Mutational analysis of a nanobody designed against a YlxR domain-containing protein

Target, a YlxR domain-containing protein from Eubacteriales: MKSNPRTPERRCIGCMESFPQKSLLRIALFDSKLQVDTTGKAKGRGVYVCKNHKCIDIAEKKRGLCRSFKQNFRGEDLDNIFQEVRQLIDKEKQD

Starting binder, a nanobody (VHH) of 118 residues: EVQLVESGGGVVQPGGSLRLSCAASGFSSSDFIMYWYRQAAGIERELIATIRLSGNTNYVDSVKGRFTISRDNSENTMYLQMNSLRAEDTGLYYCARFRVFKGSYAYWGQGTLVTVSS

The site had a helical part, where target Leu88 and Ile89 lay among the polar and charged Glu84, Gln87, Lys91, Glu92 and Lys93. It also took in target Gln35 and Val36 on a strand, and Thr38, Thr39, Lys51 and Asp95 in loops. The starting binder met this surface with Asp31, Phe32, Ile33 and Tyr35 of CDR1, Arg52 and Leu53 of CDR2, and Arg97, Phe98, Val100, Phe101 and Ser104 of CDR3. Numbering is sequential along each chain and follows no antibody scheme.

All structures and outcomes were computed, and none was tested by experiment. Each mutant was made from and compared with the template, meaning the best design up to that point.

1. Y35P, in CDR1 of the starting design, made predicted binding far weaker. Binder Tyr35 had hydrogen-bonded to target Thr38 and rested against Thr39, whereas proline kept no stable contact with the target. Proline has neither the reach nor the hydroxyl of tyrosine, which probably accounted for the loss, and it may also have strained the local backbone. The starting design remained the template.

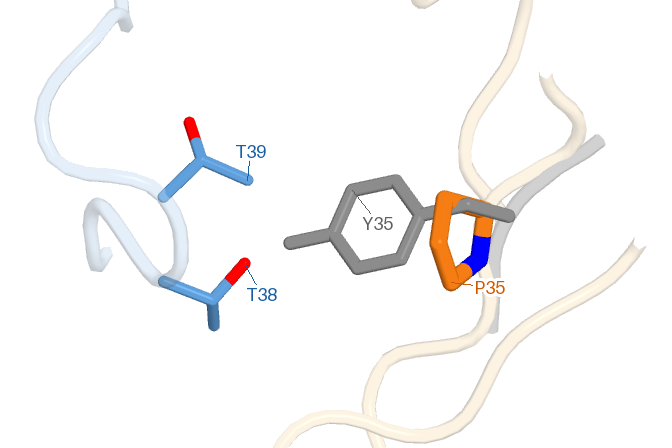
Y35P beside target Thr38 and Thr39, with the old side chain in gray, the new one in orange and target residues in blue. Each close-up shows one of several predicted models, with close polar atoms joined by dashes; the description keeps to bonds found in a majority of the models.

2. The double mutant G26N/F98H came out far behind in the prediction and was dropped. In the template, Gly26 of CDR1 had no lasting contact with the target, while Phe98 of CDR3 lay against target Thr38 and Thr39. The mutant could not be placed reliably on the target. A smaller, more polar ring at position 98 may have covered the threonine methyl groups less well, but the effects of the two mutations were not separated.

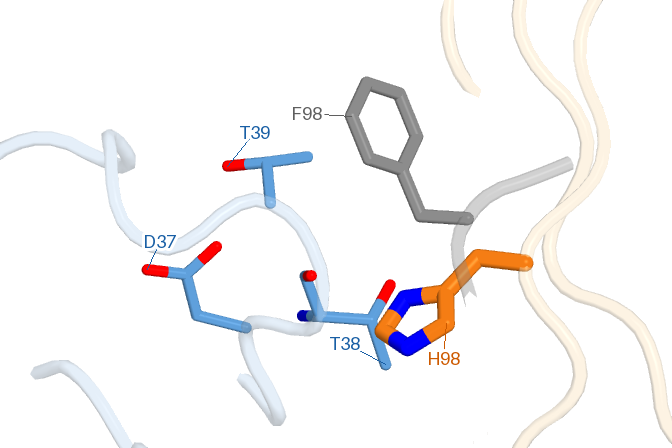
F98H laid onto the template's pose, with target Asp37, Thr38 and Thr39.

3. Predicted affinity rose with S28T/S29V, and this mutant became the template. Neither CDR1 position made steady contact with the target before or after, and elsewhere binder Arg52 lost its packing against target Gln35 while keeping the hydrogen bond. The contacts therefore did not explain the gain. Threonine and valine are both β-branched and might have steadied the loop, but neither mutation could be credited alone.

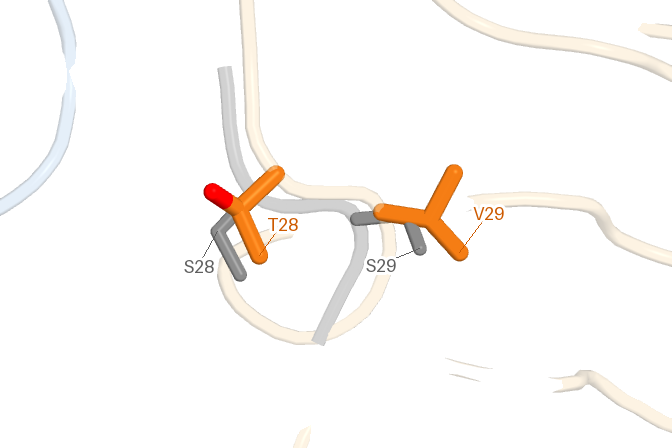
S28T/S29V in close-up, with no target residue near enough to be drawn.

4. R52Y/F101R, which altered CDR2 and CDR3 together, was expected to reduce affinity greatly and was not kept. Binder Arg52 had formed a salt bridge with target Glu84 and hydrogen bonds to Gln35 and the backbone of Val36. Binder Phe101 had nestled against target Lys51, Ile89 and Glu92, with its backbone hydrogen-bonded to Glu92. No dependable binding geometry emerged for the mutant. Removing the charge facing Glu84 could have been responsible, as could replacing a nonpolar ring with a cation beside Lys51.

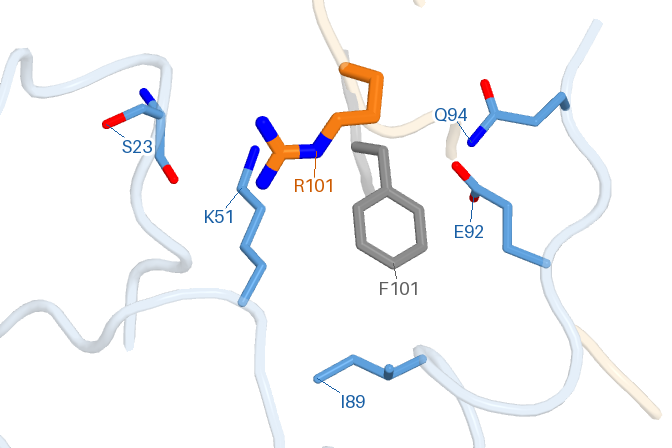
F101R laid onto the template's pose, with target Ser23, Lys51, Ile89, Glu92 and Gln94.

5. With R52E, predicted affinity fell sharply, and the template was retained. The position of the mutant on the target was uncertain, so its contacts could not be assigned. Glutamate cannot donate the side-chain hydrogen bonds that arginine offers to target Gln35 and the Val36 backbone, and it would face Glu84 with a like charge. The result suggested that a long, positive side chain suited this gap between strand and helix.

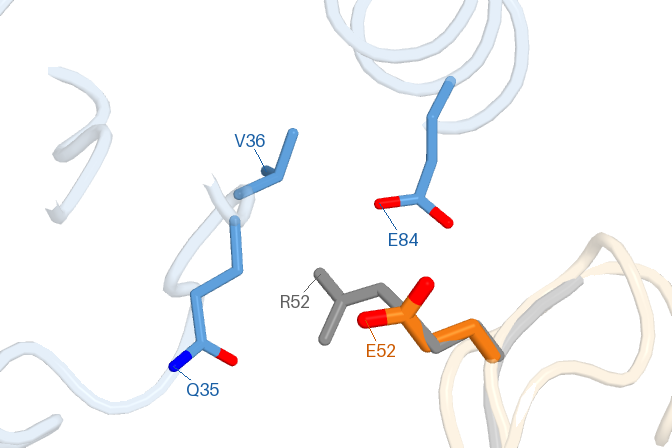
R52E laid onto the template's pose, with target Gln35, Val36 and Glu84.

6. The CDR3 mutation R97Q gave much weaker predicted binding and was discarded. Binder Arg97 had formed a salt bridge with target Glu92, and with glutamine in its place the complex could not be modelled with confidence. Glutamine is polar but shorter and neutral, so polarity alone appeared insufficient next to this acidic part of the target.

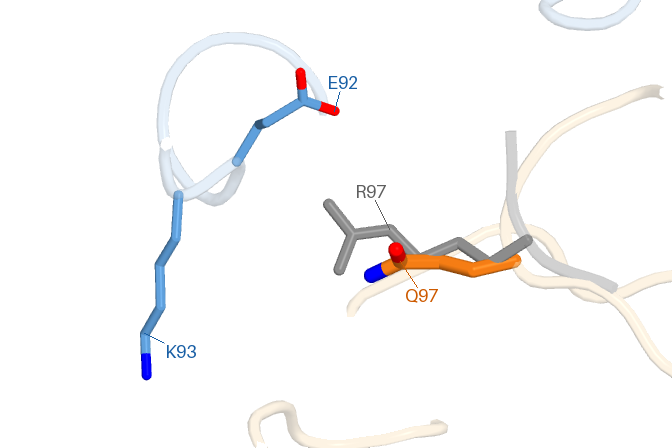
R97Q laid onto the template's pose, with target Glu92 and Lys93.

7. G103S, in CDR3, came out ahead in the prediction and joined S28T/S29V in the template. Binder Gly103 had only grazed target Lys22, Thr38 and Lys51. Serine settled against Lys22 and formed hydrogen bonds to its backbone and to Lys51. A small side chain whose hydroxyl can both donate and accept hydrogen bonds probably suited the space between these lysines, turning a loose approach into a defined contact.

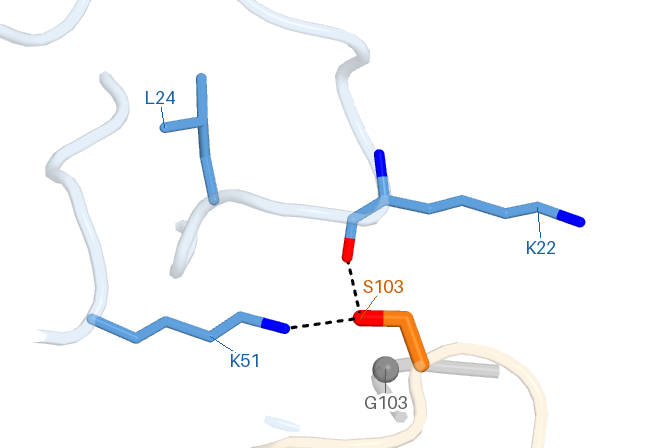
G103S with target Lys22, Leu24 and Lys51.

8. Predicted binding was far weaker for the CDR3 mutant R99W, which was set aside. Binder Arg99 had made only glancing contact with target Thr38 and Glu92, and the mutant had no reliable placement, so the contacts said little about the size of the loss. The rigid indole may have been too bulky for this position, or the positive charge near Glu92 may have mattered even without a steady salt bridge.

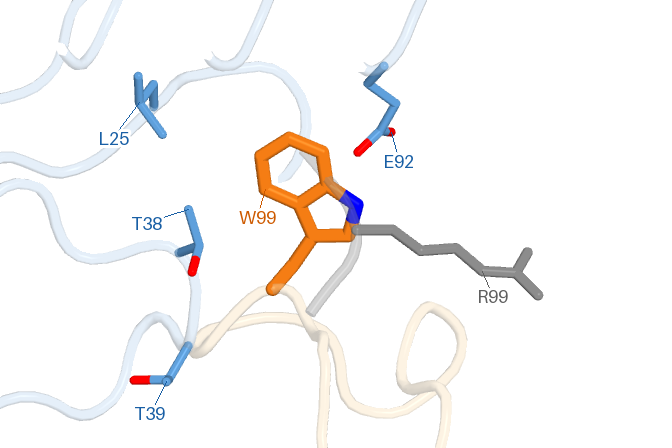
R99W laid onto the template's pose, with target Leu25, Thr38, Thr39 and Glu92.

9. F98K caused a large fall in predicted affinity, leaving the template unchanged. The ring of binder Phe98 had covered target Thr38 and Thr39, whereas the lysine mutant adopted no well-defined orientation on the target. A flexible, charged side chain is costly to bury and was probably a poor substitute for a flat, nonpolar face. Unlike mutant 2, this single mutation isolated position 98 as sensitive.

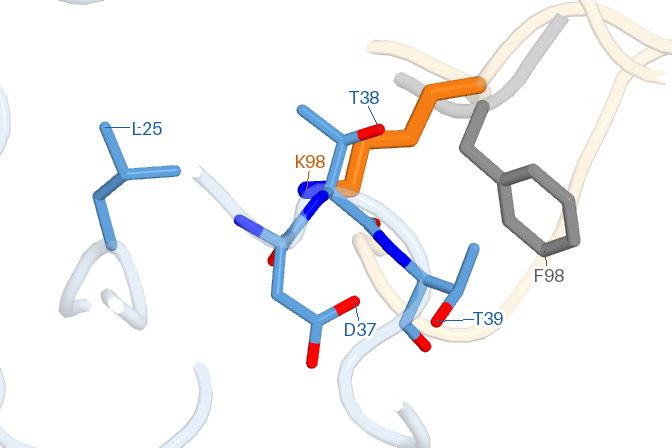
F98K laid onto the template's pose, with target Leu25, Asp37, Thr38 and Thr39.

10. I33M/S103H, spanning CDR1 and CDR3, finished far behind the template in the prediction and was not carried forward. Binder Ile33 had touched target Glu84 and Leu88, and methionine kept only Leu88. Binder His103 still leaned on target Lys22 but lacked the hydrogen bonds of serine. Elsewhere, binder Arg52 exchanged its hydrogen bonds to target Gln35 and Val36 for bonding to the Leu34 backbone, and binder Arg99 came to rest against target Glu92. The new side chains may have shifted the interface, although the share due to each was unknown.

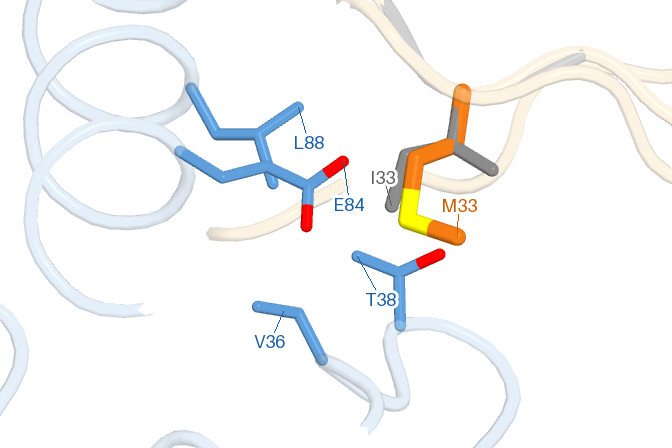
I33M with target Val36, Thr38, Glu84 and Leu88.

11. S103D was expected to reduce affinity, so the template kept serine. Binder Asp103 stayed against target Lys22 but lost the hydrogen bonds to the Lys22 backbone and to Lys51, while binder Val100 gained contact with Lys51. A negative charge might seem well matched to these lysines, yet it formed no salt bridge. The likely shortcoming was that a carboxylate, unlike a hydroxyl, cannot donate a hydrogen bond to a backbone carbonyl.

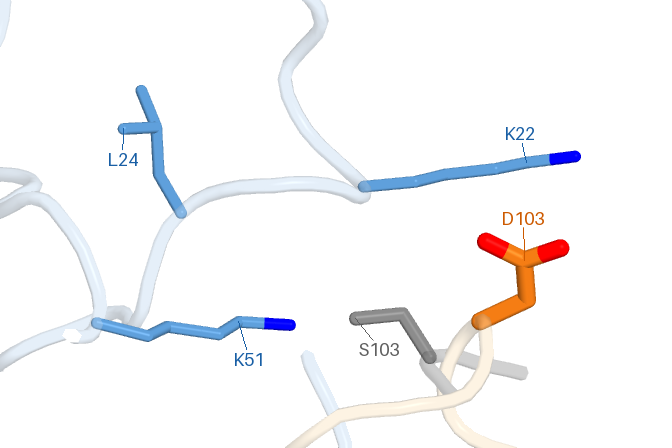
S103D with target Lys22, Leu24 and Lys51.

12. With S104G, in CDR3, predicted binding was stronger, and the mutation was added to the template. Binder Ser104, which had bonded to the backbone of target Thr39 in the starting design, was by this stage hydrogen-bonded to target Lys22. Glycine made no persistent contact, so the contacts did not account for the improvement. Its greater backbone freedom may have eased the loop conformation next to binder Ser103.

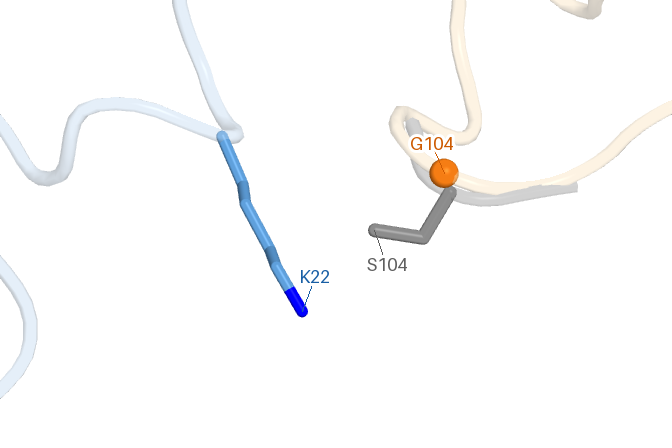
S104G with target Lys22.

13. G26A left predicted affinity essentially unchanged and was not adopted. Gly26 of CDR1 had merely brushed target Asp95, and alanine had no regular partner on the target. The position lay at the edge of the interface, where an added methyl group apparently made little difference.

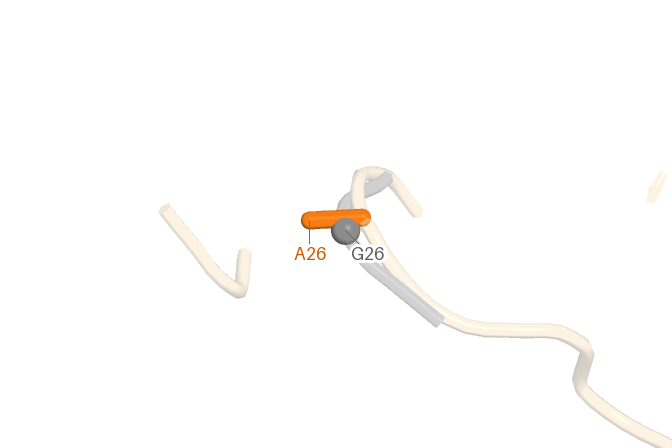
G26A in close-up, with no target residue near enough to be drawn.

14. The F98I mutant came out behind in the prediction, and the template kept phenylalanine. Binder Ile98 contacted target Thr38 and Thr39 just as Phe98 had, so the loss did not reflect a change of partners. A branched aliphatic group may have fitted the threonines less closely than a broad ring. The penalty was smaller than for lysine, consistent with nonpolar character meeting part of the need.

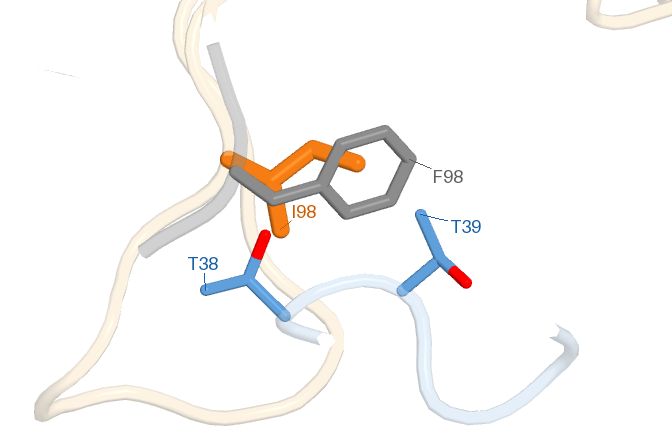
F98I with target Thr38 and Thr39.

15. S103T was about level with the template in the prediction and did not replace it. Binder Thr103 reproduced the packing against target Lys22 and the hydrogen bonds to its backbone and to Lys51, while binder Val100 picked up contact with target Leu88. Set beside glycine, histidine and aspartate, this result pointed to the hydroxyl as the useful feature, with room for an extra methyl group.

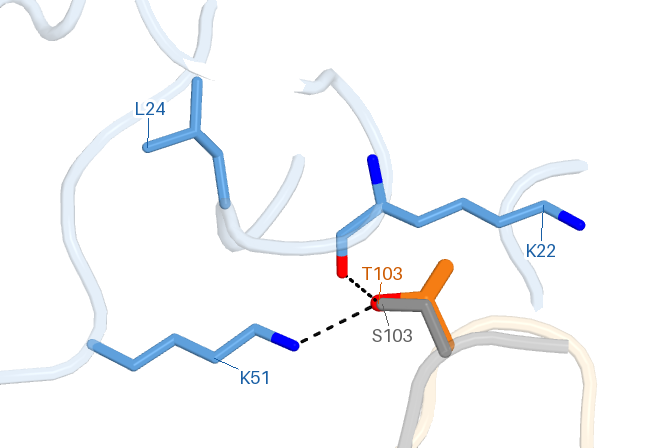
S103T with target Lys22, Leu24 and Lys51.

16. Predicted affinity fell with I33L in CDR1, and the template stood. Binder Leu33 kept the contact with target Leu88 but left Glu84 and reached Val36 and Thr38 instead. Because the two side chains are isomers, shape was the probable cause. The methionine in mutant 10 had also lost Glu84, which suggested that the β-branch of isoleucine fitted the helix more closely.

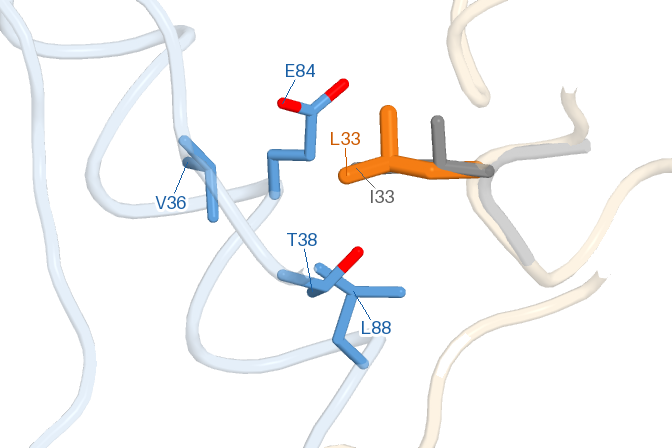
I33L with target Val36, Thr38, Glu84 and Leu88.

The best design overall was mutant 12, which carried S28T/S29V/G103S/S104G. Its predicted binding was far stronger than that of the starting design, and its interface was modelled with confidence.

Final binder: EVQLVESGGGVVQPGGSLRLSCAASGFTVSDFIMYWYRQAAGIERELIATIRLSGNTNYVDSVKGRFTISRDNSENTMYLQMNSLRAEDTGLYYCARFRVFKSGYAYWGQGTLVTVSS

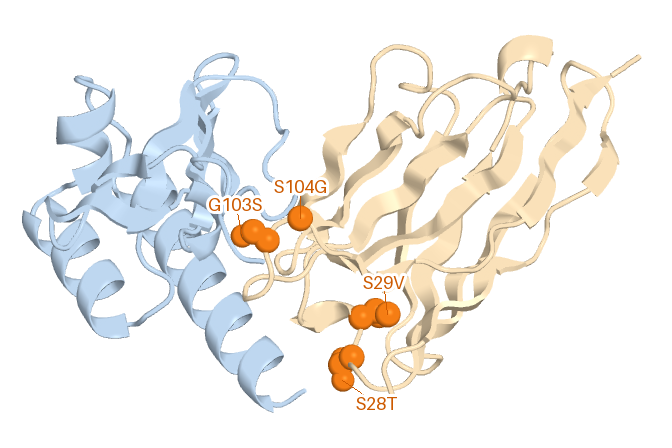
The whole final complex, with the target in pale blue, the binder in pale orange and the side chains that differ from the start as orange spheres.

Taken together, the predictions favored a binder that paired the target's acidic residues with arginines. In the final model, binder Arg52 linked target Glu84 to the strand at Gln35 and Val36, Arg97 paired with target Glu92 and Asp95, and Arg99 also formed a salt bridge with Glu92. Nonpolar side chains covered the helix, with binder Ile33 on target Glu84 and Leu88, and binder Phe101 against Ile89 and its neighbors, although Phe101 was never varied alone. Binder Phe32 and Leu53 on target Leu88, and binder Asp31 opposite target Lys91, were not varied.

At target Thr38 and Thr39, the predictions favored the aromatic rings of binder Tyr35 and Phe98. Between target Lys22 and Lys51, they favored serine or threonine at binder position 103, followed by glycine at 104. The binder pair Thr28 and Val29 was preferred without steady target contact. The changes to avoid, by the same predictions, were removing or reversing the positive charges at 52, 97 and 99, placing proline at 35, giving up the phenyl ring at 98, altering the branching at 33, and losing the hydroxyl at 103.